# Side chain choices in a minibinder against a TraK domain protein

The target is a TraK C-terminal domain-containing protein from Gammaproteobacteria.

Target sequence: MTISQAVRGGKLPAGWYQVPVTKETLQAPAGLSSVADAVWTGNHLKMVRFAVENKTLSALNIRESDFWQPGTRAVMFSQPASQLLAGARMDVYVIRDGEGN

Starting minibinder sequence: MTDEEVEKFLPSVSSKKELTEIVKIAITMVQFRKALGLPVAPNQYVAFKDYILVLEVDKDGNPTGYLKAVDEKGNSAELYIDKEGNLYLLKIN

Backbone model:
């Protein structure tokens, strides 16, 4: 039996590296919970992965711009989605201004 | 493309320089997607303010340099960024 590796499909972009998770918050539609579980830094920016879950009993409509907040430079979902079903989870990736511009 | 063209078609963006930086950040997100081993999809959606950038991705997960910027009304501009970071306007829809 072979243990599946945590897969990297390629190198991180030049100058980027993973750092310990810090206290990060995500502006998100009501009913979604979020927890930062990975942080990378590079080019005076940081990338944060948030695990997002629909805590309600109903499907919630979502779009990338719903996660935009001051300091945000870009938002990407782990896969295309316009809804998050009740109890479903997804990862949201956010590039933000870094702490040492 | 010119700063005037950018302001006309993407009014929340003030210059070609600003748009180029936005596109480079979006390219970085596609590169992260590949590096993290996420499933390959032919397009990557990236939000910037009230715009959605739709970046073309090849079958290996690499950004091709072609993309579309779409506003809230559905107006779009087709763009290309080369390896040197030069941004070109290809088409308005």
């Amino acid at each position: 039996m072979t243990i599946s590796q945590a897969v990297r499909g390629g190198k991180l972009p030049a100058g980027w590296y993973q750092v310990p998770v810090t206290k990060e918050t995500l502006q998100a539609p009501a009913g979604l919970s979020s927890v930062a579980d990975a942080v990378w830094t590079g080019n005076h920016l940081k990338m944060v992965r948030f695990a997002v879950e629909n805590k309600t009993l109903s499907a919630l409509n979502i779009r990338e711009s719903d996660f935009w907040q001051p300091g945000t430079r870009a938002v990407m979902f782990s896969q295309p989605a316009s809804q998050l079903l009740a109890g479903a989870r997804m990862d949201v990736y956010v590039i933000r201004d870094g702490e040492g511009n | 493309m010119t700063d005037e063209e950018v302001e006309k078609f993407l009014p929340s963006v003030s210059s070609k320089k600003e748009l180029t930086e936005i596109v480079k950040i979006a390219i970085t997100m596609v590169q992260f997607r590949k590096a993290l081993g996420l499933p390959v999809a032919p397009n990557q959606y990236v939000a910037f303010k009230d715009y959605i950038l739709v970046l073309e991705v090849d079958k290996d997960g690499n950004p091709t340099g072609y993309l579309k910027a779409v506003d809230e009304k559905g107006n779009s501009a087709e763009l290309y960024i080369d390896k040197e970071g030069n941004l070109y306007l290809l088409k308005i829809n």

All structures and binding outcomes here are computational predictions, not measurements.

1. What do Met29Arg in the binder's second helix and Ala47Ser in its first strand do to the starting template? Predicted binding is reduced. Met29 nestles among the target's Met47, Ala74, Val75, Met76, Tyr93 and Ile95, and arginine gives up most of this hydrophobic patch while forming a salt bridge with target Glu64. Ser47 loses alanine's backbone hydrogen bond to target Val75. Either loss could be responsible.

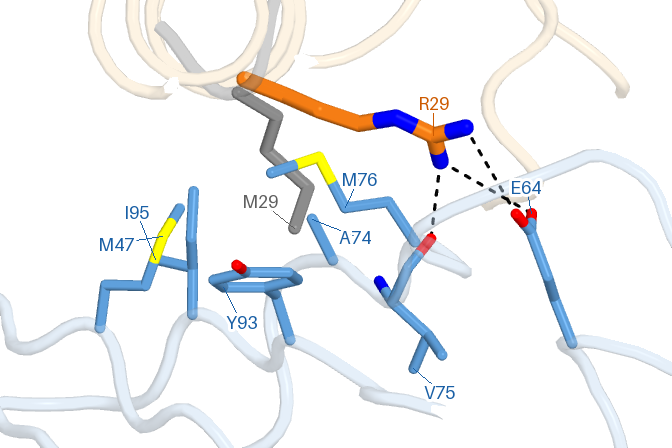
Met29Arg, with the old side chain in gray, the new one in orange, and target residues including Met47, Glu64 and Met76 in blue. The close-ups each come from a single predicted structure, whose polar contacts are dashed; the description keeps to bonds found in a majority of the models.

2. How does Phe32Met, in the same helix, fare? It scores above the template and is carried forward. Methionine touches the same target residues as phenylalanine: Leu12, Pro13, Trp16, Trp40 and Met47. The contacts alone don't explain the gain, though a flexible chain may fit this hydrophobic pocket more comfortably than a rigid ring.

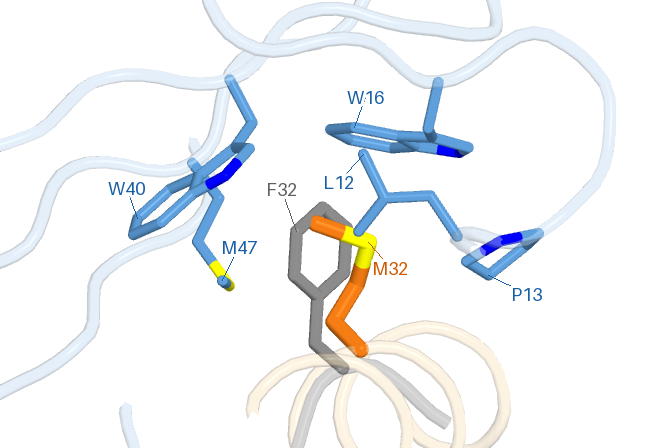
Phe32Met among the target's Leu12, Pro13, Trp16, Trp40 and Met47.

3. What about Leu38Glu, in the loop after the helix, together with Tyr45Arg in the first strand? Predicted binding is improved, and both join the template. Where leucine rested against target Tyr93, Glu38 hydrogen-bonds to it and forms a salt bridge with target Arg49, despite the target's negative Asp91 nearby. Arg45 turns tyrosine's glancing contact with target Glu64 into a salt bridge. Matching charges probably help, but this trial cannot divide the credit.

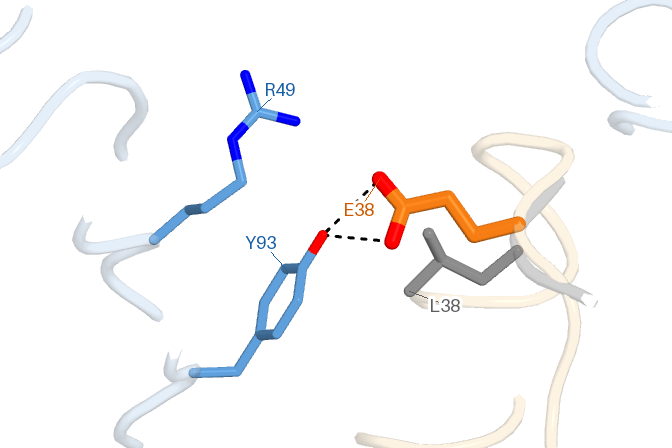
Leu38Glu beside the target's Arg49 and Tyr93.

4. What happens with Gln31Phe in the helix and Val46Leu in the first strand? Predicted binding is essentially unchanged, so the template stays. Position 31 only grazes target Pro13 either way. Leu46 meets target Met76 more fully than valine does, but the binder's Ile25 and Met29 lose some contact, which may offset that.

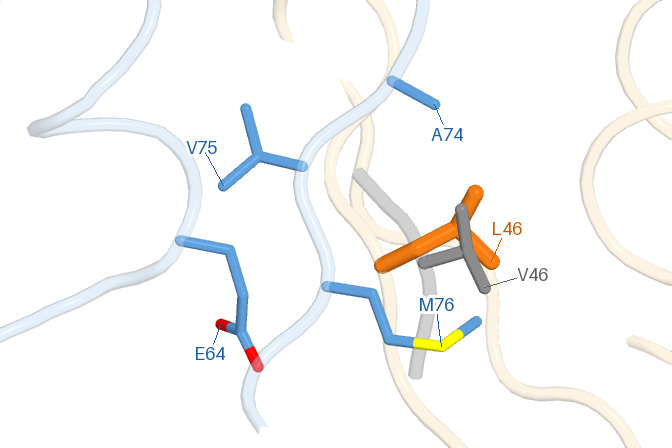
Val46Leu with the target's Glu64, Ala74, Val75 and Met76.

5. Does the helix mutation Arg33Asn make a difference? It scores about level with the template and is not kept. Asparagine still touches the target's Met76 and Tyr93 but lacks arginine's hydrogen bonds to the target backbone at Phe77 and Ser78. Neither those bonds nor the positive charge appears essential.

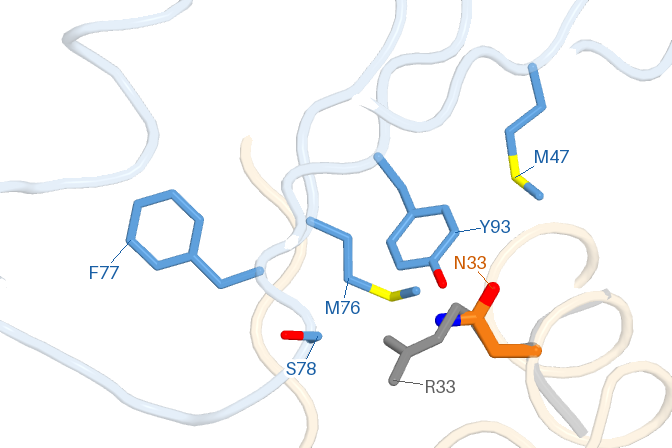
Arg33Asn near the target's Met76, Phe77, Ser78 and Tyr93.

6. How does the helix take Met29Tyr and Leu36Tyr? The pair scores below the template. Tyr29 hydrogen-bonds to the backbone of target Phe77 but loses methionine's contacts with the target's Ala74, Val94 and Ile95. Tyr36 stays against target Trp40 and adds hydrogen bonds to it and to target Gln18. The new polar bonds may not repay the lost hydrophobic packing, although either mutation could be at fault.

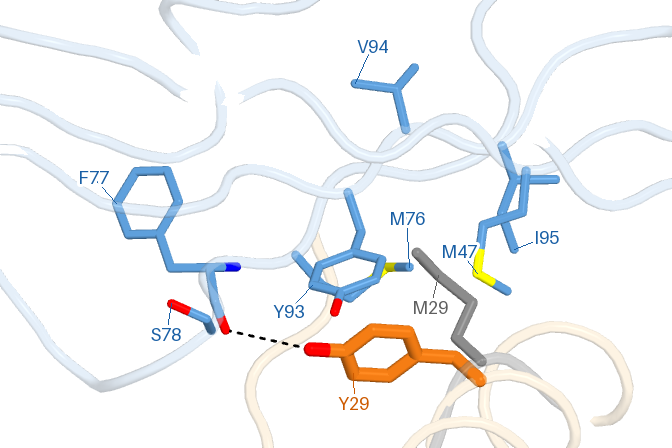
Met29Tyr amid target residues including Met47, Met76, Phe77 and Tyr93.

7. And Met29Ile on its own? Predicted binding is reduced. Isoleucine holds on to the target's Met76 and Ile95 but no longer reaches its Met47, Ala74, Tyr93 or Val94. Being hydrophobic is apparently not enough here, and methionine's long, unbranched shape seems to matter too.

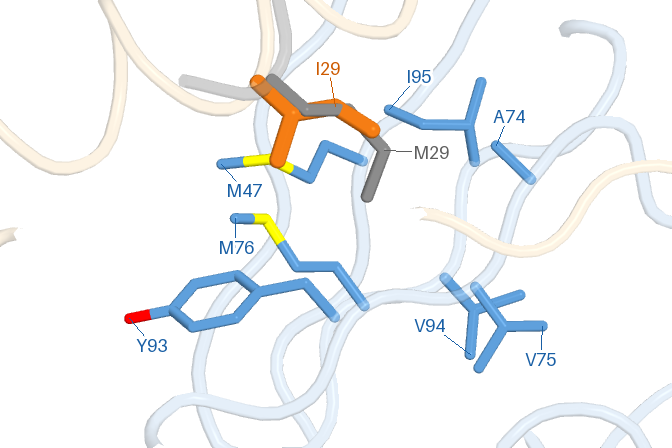
Met29Ile with target residues including Met47, Ala74, Met76, Tyr93 and Ile95.

8. What does Glu21Tyr do, earlier in the helix? Predicted binding is about the same, and Glu21 stays. Glutamate's salt bridge with target Arg73 gives way to a faint brush with the target's Leu45 and Arg73. That bridge seems to add little, as is common when water competes for the charges.

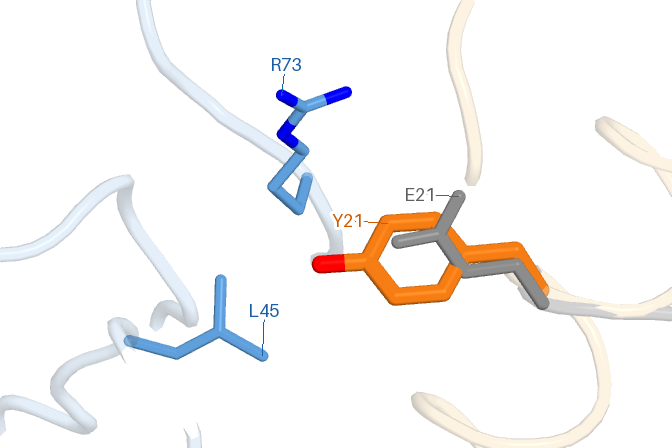
Glu21Tyr beside the target's Leu45 and Arg73.

9. Where does Arg33Leu in the helix, paired with Gln44Phe in the first strand, land? It scores below the template. Both positions still touch target Met76, but leucine's side chain cannot make arginine's hydrogen bonds to the target backbone. The binder's Glu38 also loses its salt bridge, and its Met29 loses some packing. Since Asn33 drops the same hydrogen bonds without penalty, their loss alone is an unlikely explanation.

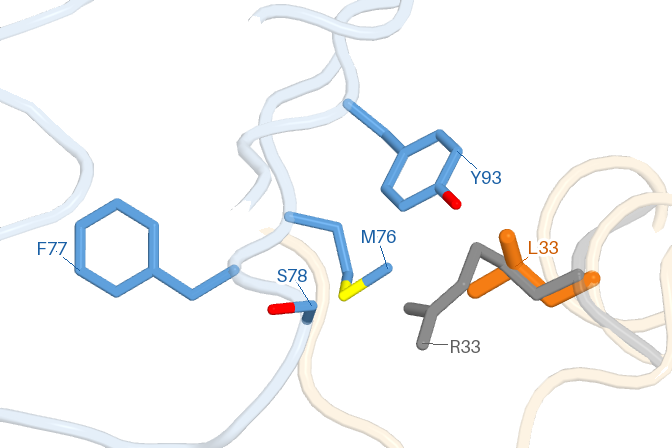
Arg33Leu with the target's Met76, Phe77, Ser78 and Tyr93.

10. Does Gln31Leu in the helix shift the prediction? Predicted binding is effectively unchanged, and the template stands. Like glutamine and phenylalanine, leucine merely skims target Pro13, so its hydrophobic surface probably has little to bury itself against.

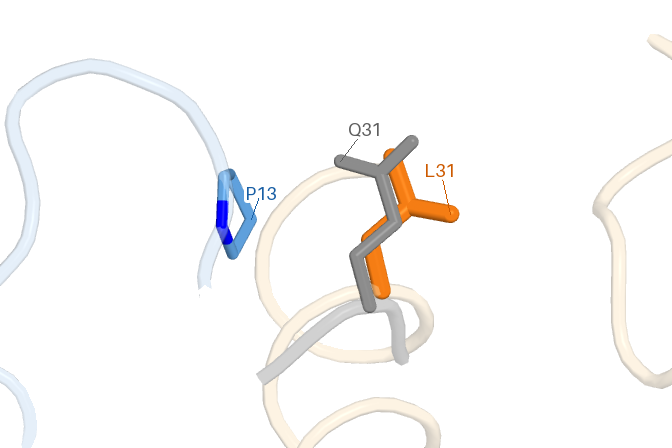
Gln31Leu next to the target's Pro13.

11. What about its helix neighbor, with Val30Trp? This mutation reduces predicted binding. Both side chains make only marginal contact with target Met76, and no contact is lost elsewhere, so the interface offers no clear explanation. The bulky ring might be awkward for the binder's own fold.

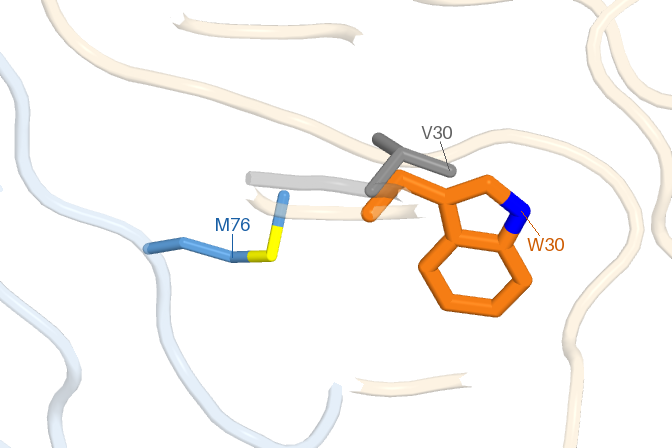
Val30Trp near the target's Met76.

12. How do Gly37Ala in the loop and Val46Met in the first strand perform? Together they score below the template. Ala37, like glycine, hardly meets the target, while Met46 lies more closely against target Met76 than valine does. Elsewhere, the binder's Glu21 and Ile25 lose hold of target Arg73. Glycine may allow a turn that alanine strains, but neither mutation is tested alone.

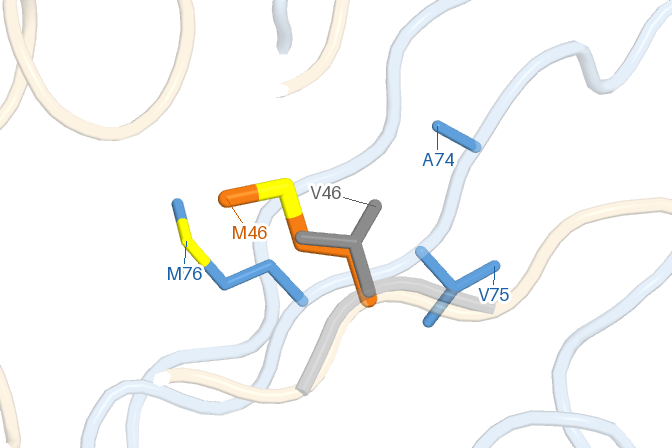
Val46Met alongside the target's Ala74, Val75 and Met76.

13. What comes of Gln44Thr in the first strand? Predicted binding is roughly unchanged, so glutamine remains. Threonine preserves the contact with target Met76, suggesting that a smaller polar side chain can do the same job.

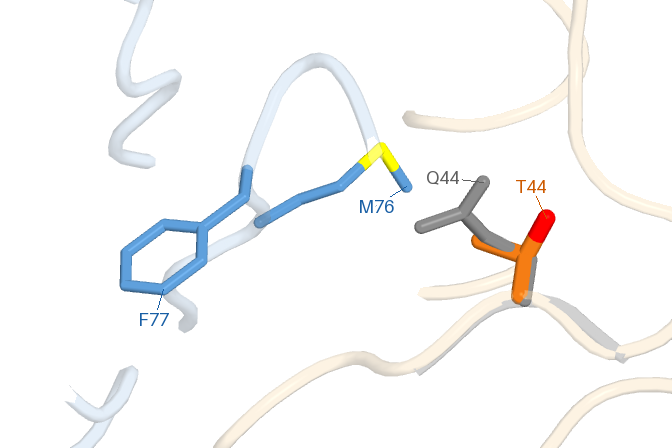
Gln44Thr beside the target's Met76 and Phe77.

14. Back in the helix, how does Arg33Gln compare? It improves predicted binding and enters the template. Glutamine keeps the contact with target Met76 and the hydrogen bond to the backbone of target Ser78, while giving up the target's Phe77 and Tyr93. The binder's Leu36 and Glu38 now settle against that tyrosine, and the backbone of its Pro39 bonds to target Gln79, though Glu38's salt bridge is lost. Glutamine may be long enough to reach the backbone that asparagine misses, yet compact enough to let its neighbors close in.

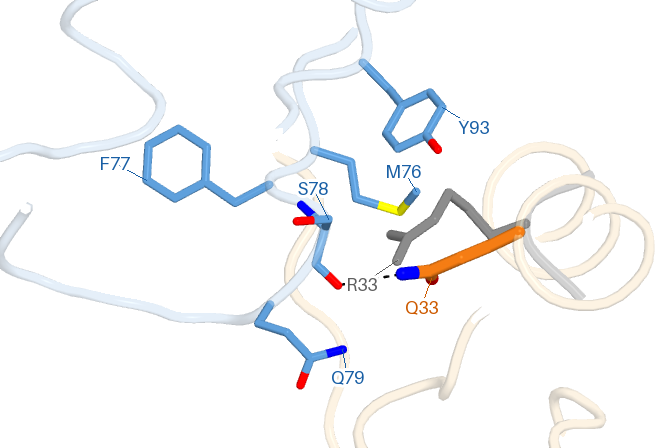
Arg33Gln with the target's Met76, Phe77, Ser78, Gln79 and Tyr93.

15. What if Glu38Leu restores the loop's starting residue? Predicted binding is reduced. Leucine still leans on target Tyr93 and avoids the like charge of target Asp91, but it cannot hydrogen-bond to the tyrosine. The hydrogen bonds from the binder's Gln33 and Pro39 vanish too. Glutamate thus seems useful even in a template without its salt bridge, perhaps by holding the loop in place.

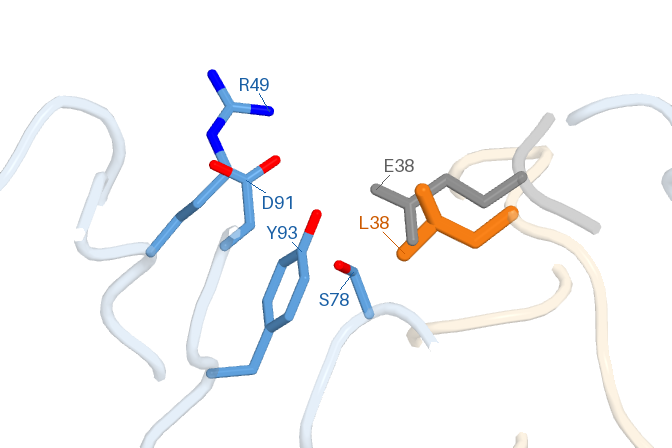
Glu38Leu among the target's Arg49, Ser78, Asp91 and Tyr93.

16. Does Ile52Gln, in the second strand, matter? It scores about even with the template and is left out. Isoleucine touches target Glu64, whereas glutamine finds no lasting partner on the target. Either that contact is minor, or other shifts, such as the return of binder Glu38's salt bridge, compensate.

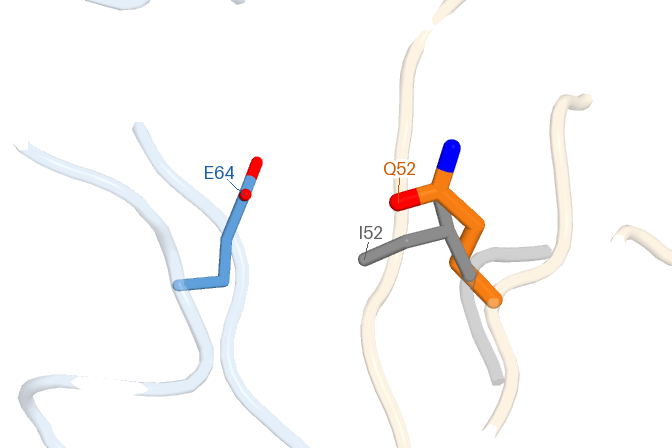
Ile52Gln near the target's Glu64.

17. How does Leu36Ile, at the end of the second helix, turn out? It scores below the template. Both isomers touch the target's Trp40 and Tyr93, and binder Glu38 regains its salt bridge. However, the binder's Pro39 and Gln44 lose hydrogen bonds to the target's Gln79 and Ser78, respectively, and binder Arg45 leaves target Pro80. Branching closer to the backbone may nudge the following loop out of position.

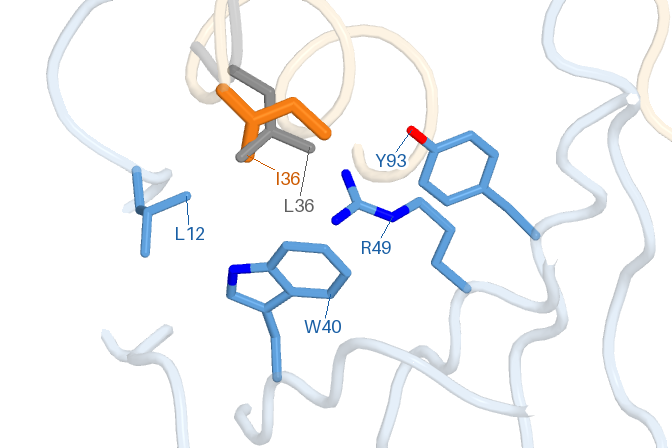
Leu36Ile with the target's Leu12, Trp40, Arg49 and Tyr93.

The best design overall is the one from trial 14, which carries Phe32Met, Arg33Gln, Leu38Glu and Tyr45Arg. It scores far above the start, and its interface is predicted with confidence.

Final sequence: MTDEEVEKFLPSVSSKKELTEIVKIAITMVQMQKALGEPVAPNQRVAFKDYILVLEVDKDGNPTGYLKAVDEKGNSAELYIDKEGNLYLLKIN

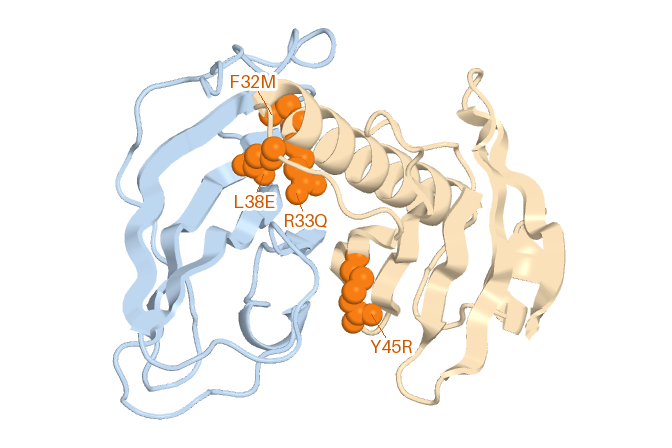
The whole final complex, with the target in pale blue, the binder in pale orange, and side chains that differ from the start as orange spheres.

For this target, the predictions favor a helix with a closely fitted hydrophobic face. The binder's Met29 reaches across the target patch around Met47, Met76 and Ile95, while its Met32 occupies the pocket by the target's Trp16 and Trp40. Binder residues Ile25 and Leu36 flank them. Beside the helix, the binder's first strand pairs with the target backbone through a hydrogen bond from Ala47 to target Val75.

Around that core, the predictions favor polar side chains on the binder: glutamine at 33 for the backbone of target Ser78, and glutamate at 38 for target Tyr93. Arginine at 45 complements target Glu64, though its own contribution is never isolated. Binder positions 21, 31 and 52 tolerate the replacements tried, and 44 accepts threonine.

The changes to avoid in the binder are isoleucine at 29 or 36, tryptophan at 30 and leucine at 38. Arginine or tyrosine at 29 also looks unfavorable, though each is seen only alongside another mutation. Throughout, an extra salt bridge or hydrogen bond is no guarantee of better predicted binding if the surrounding fit suffers.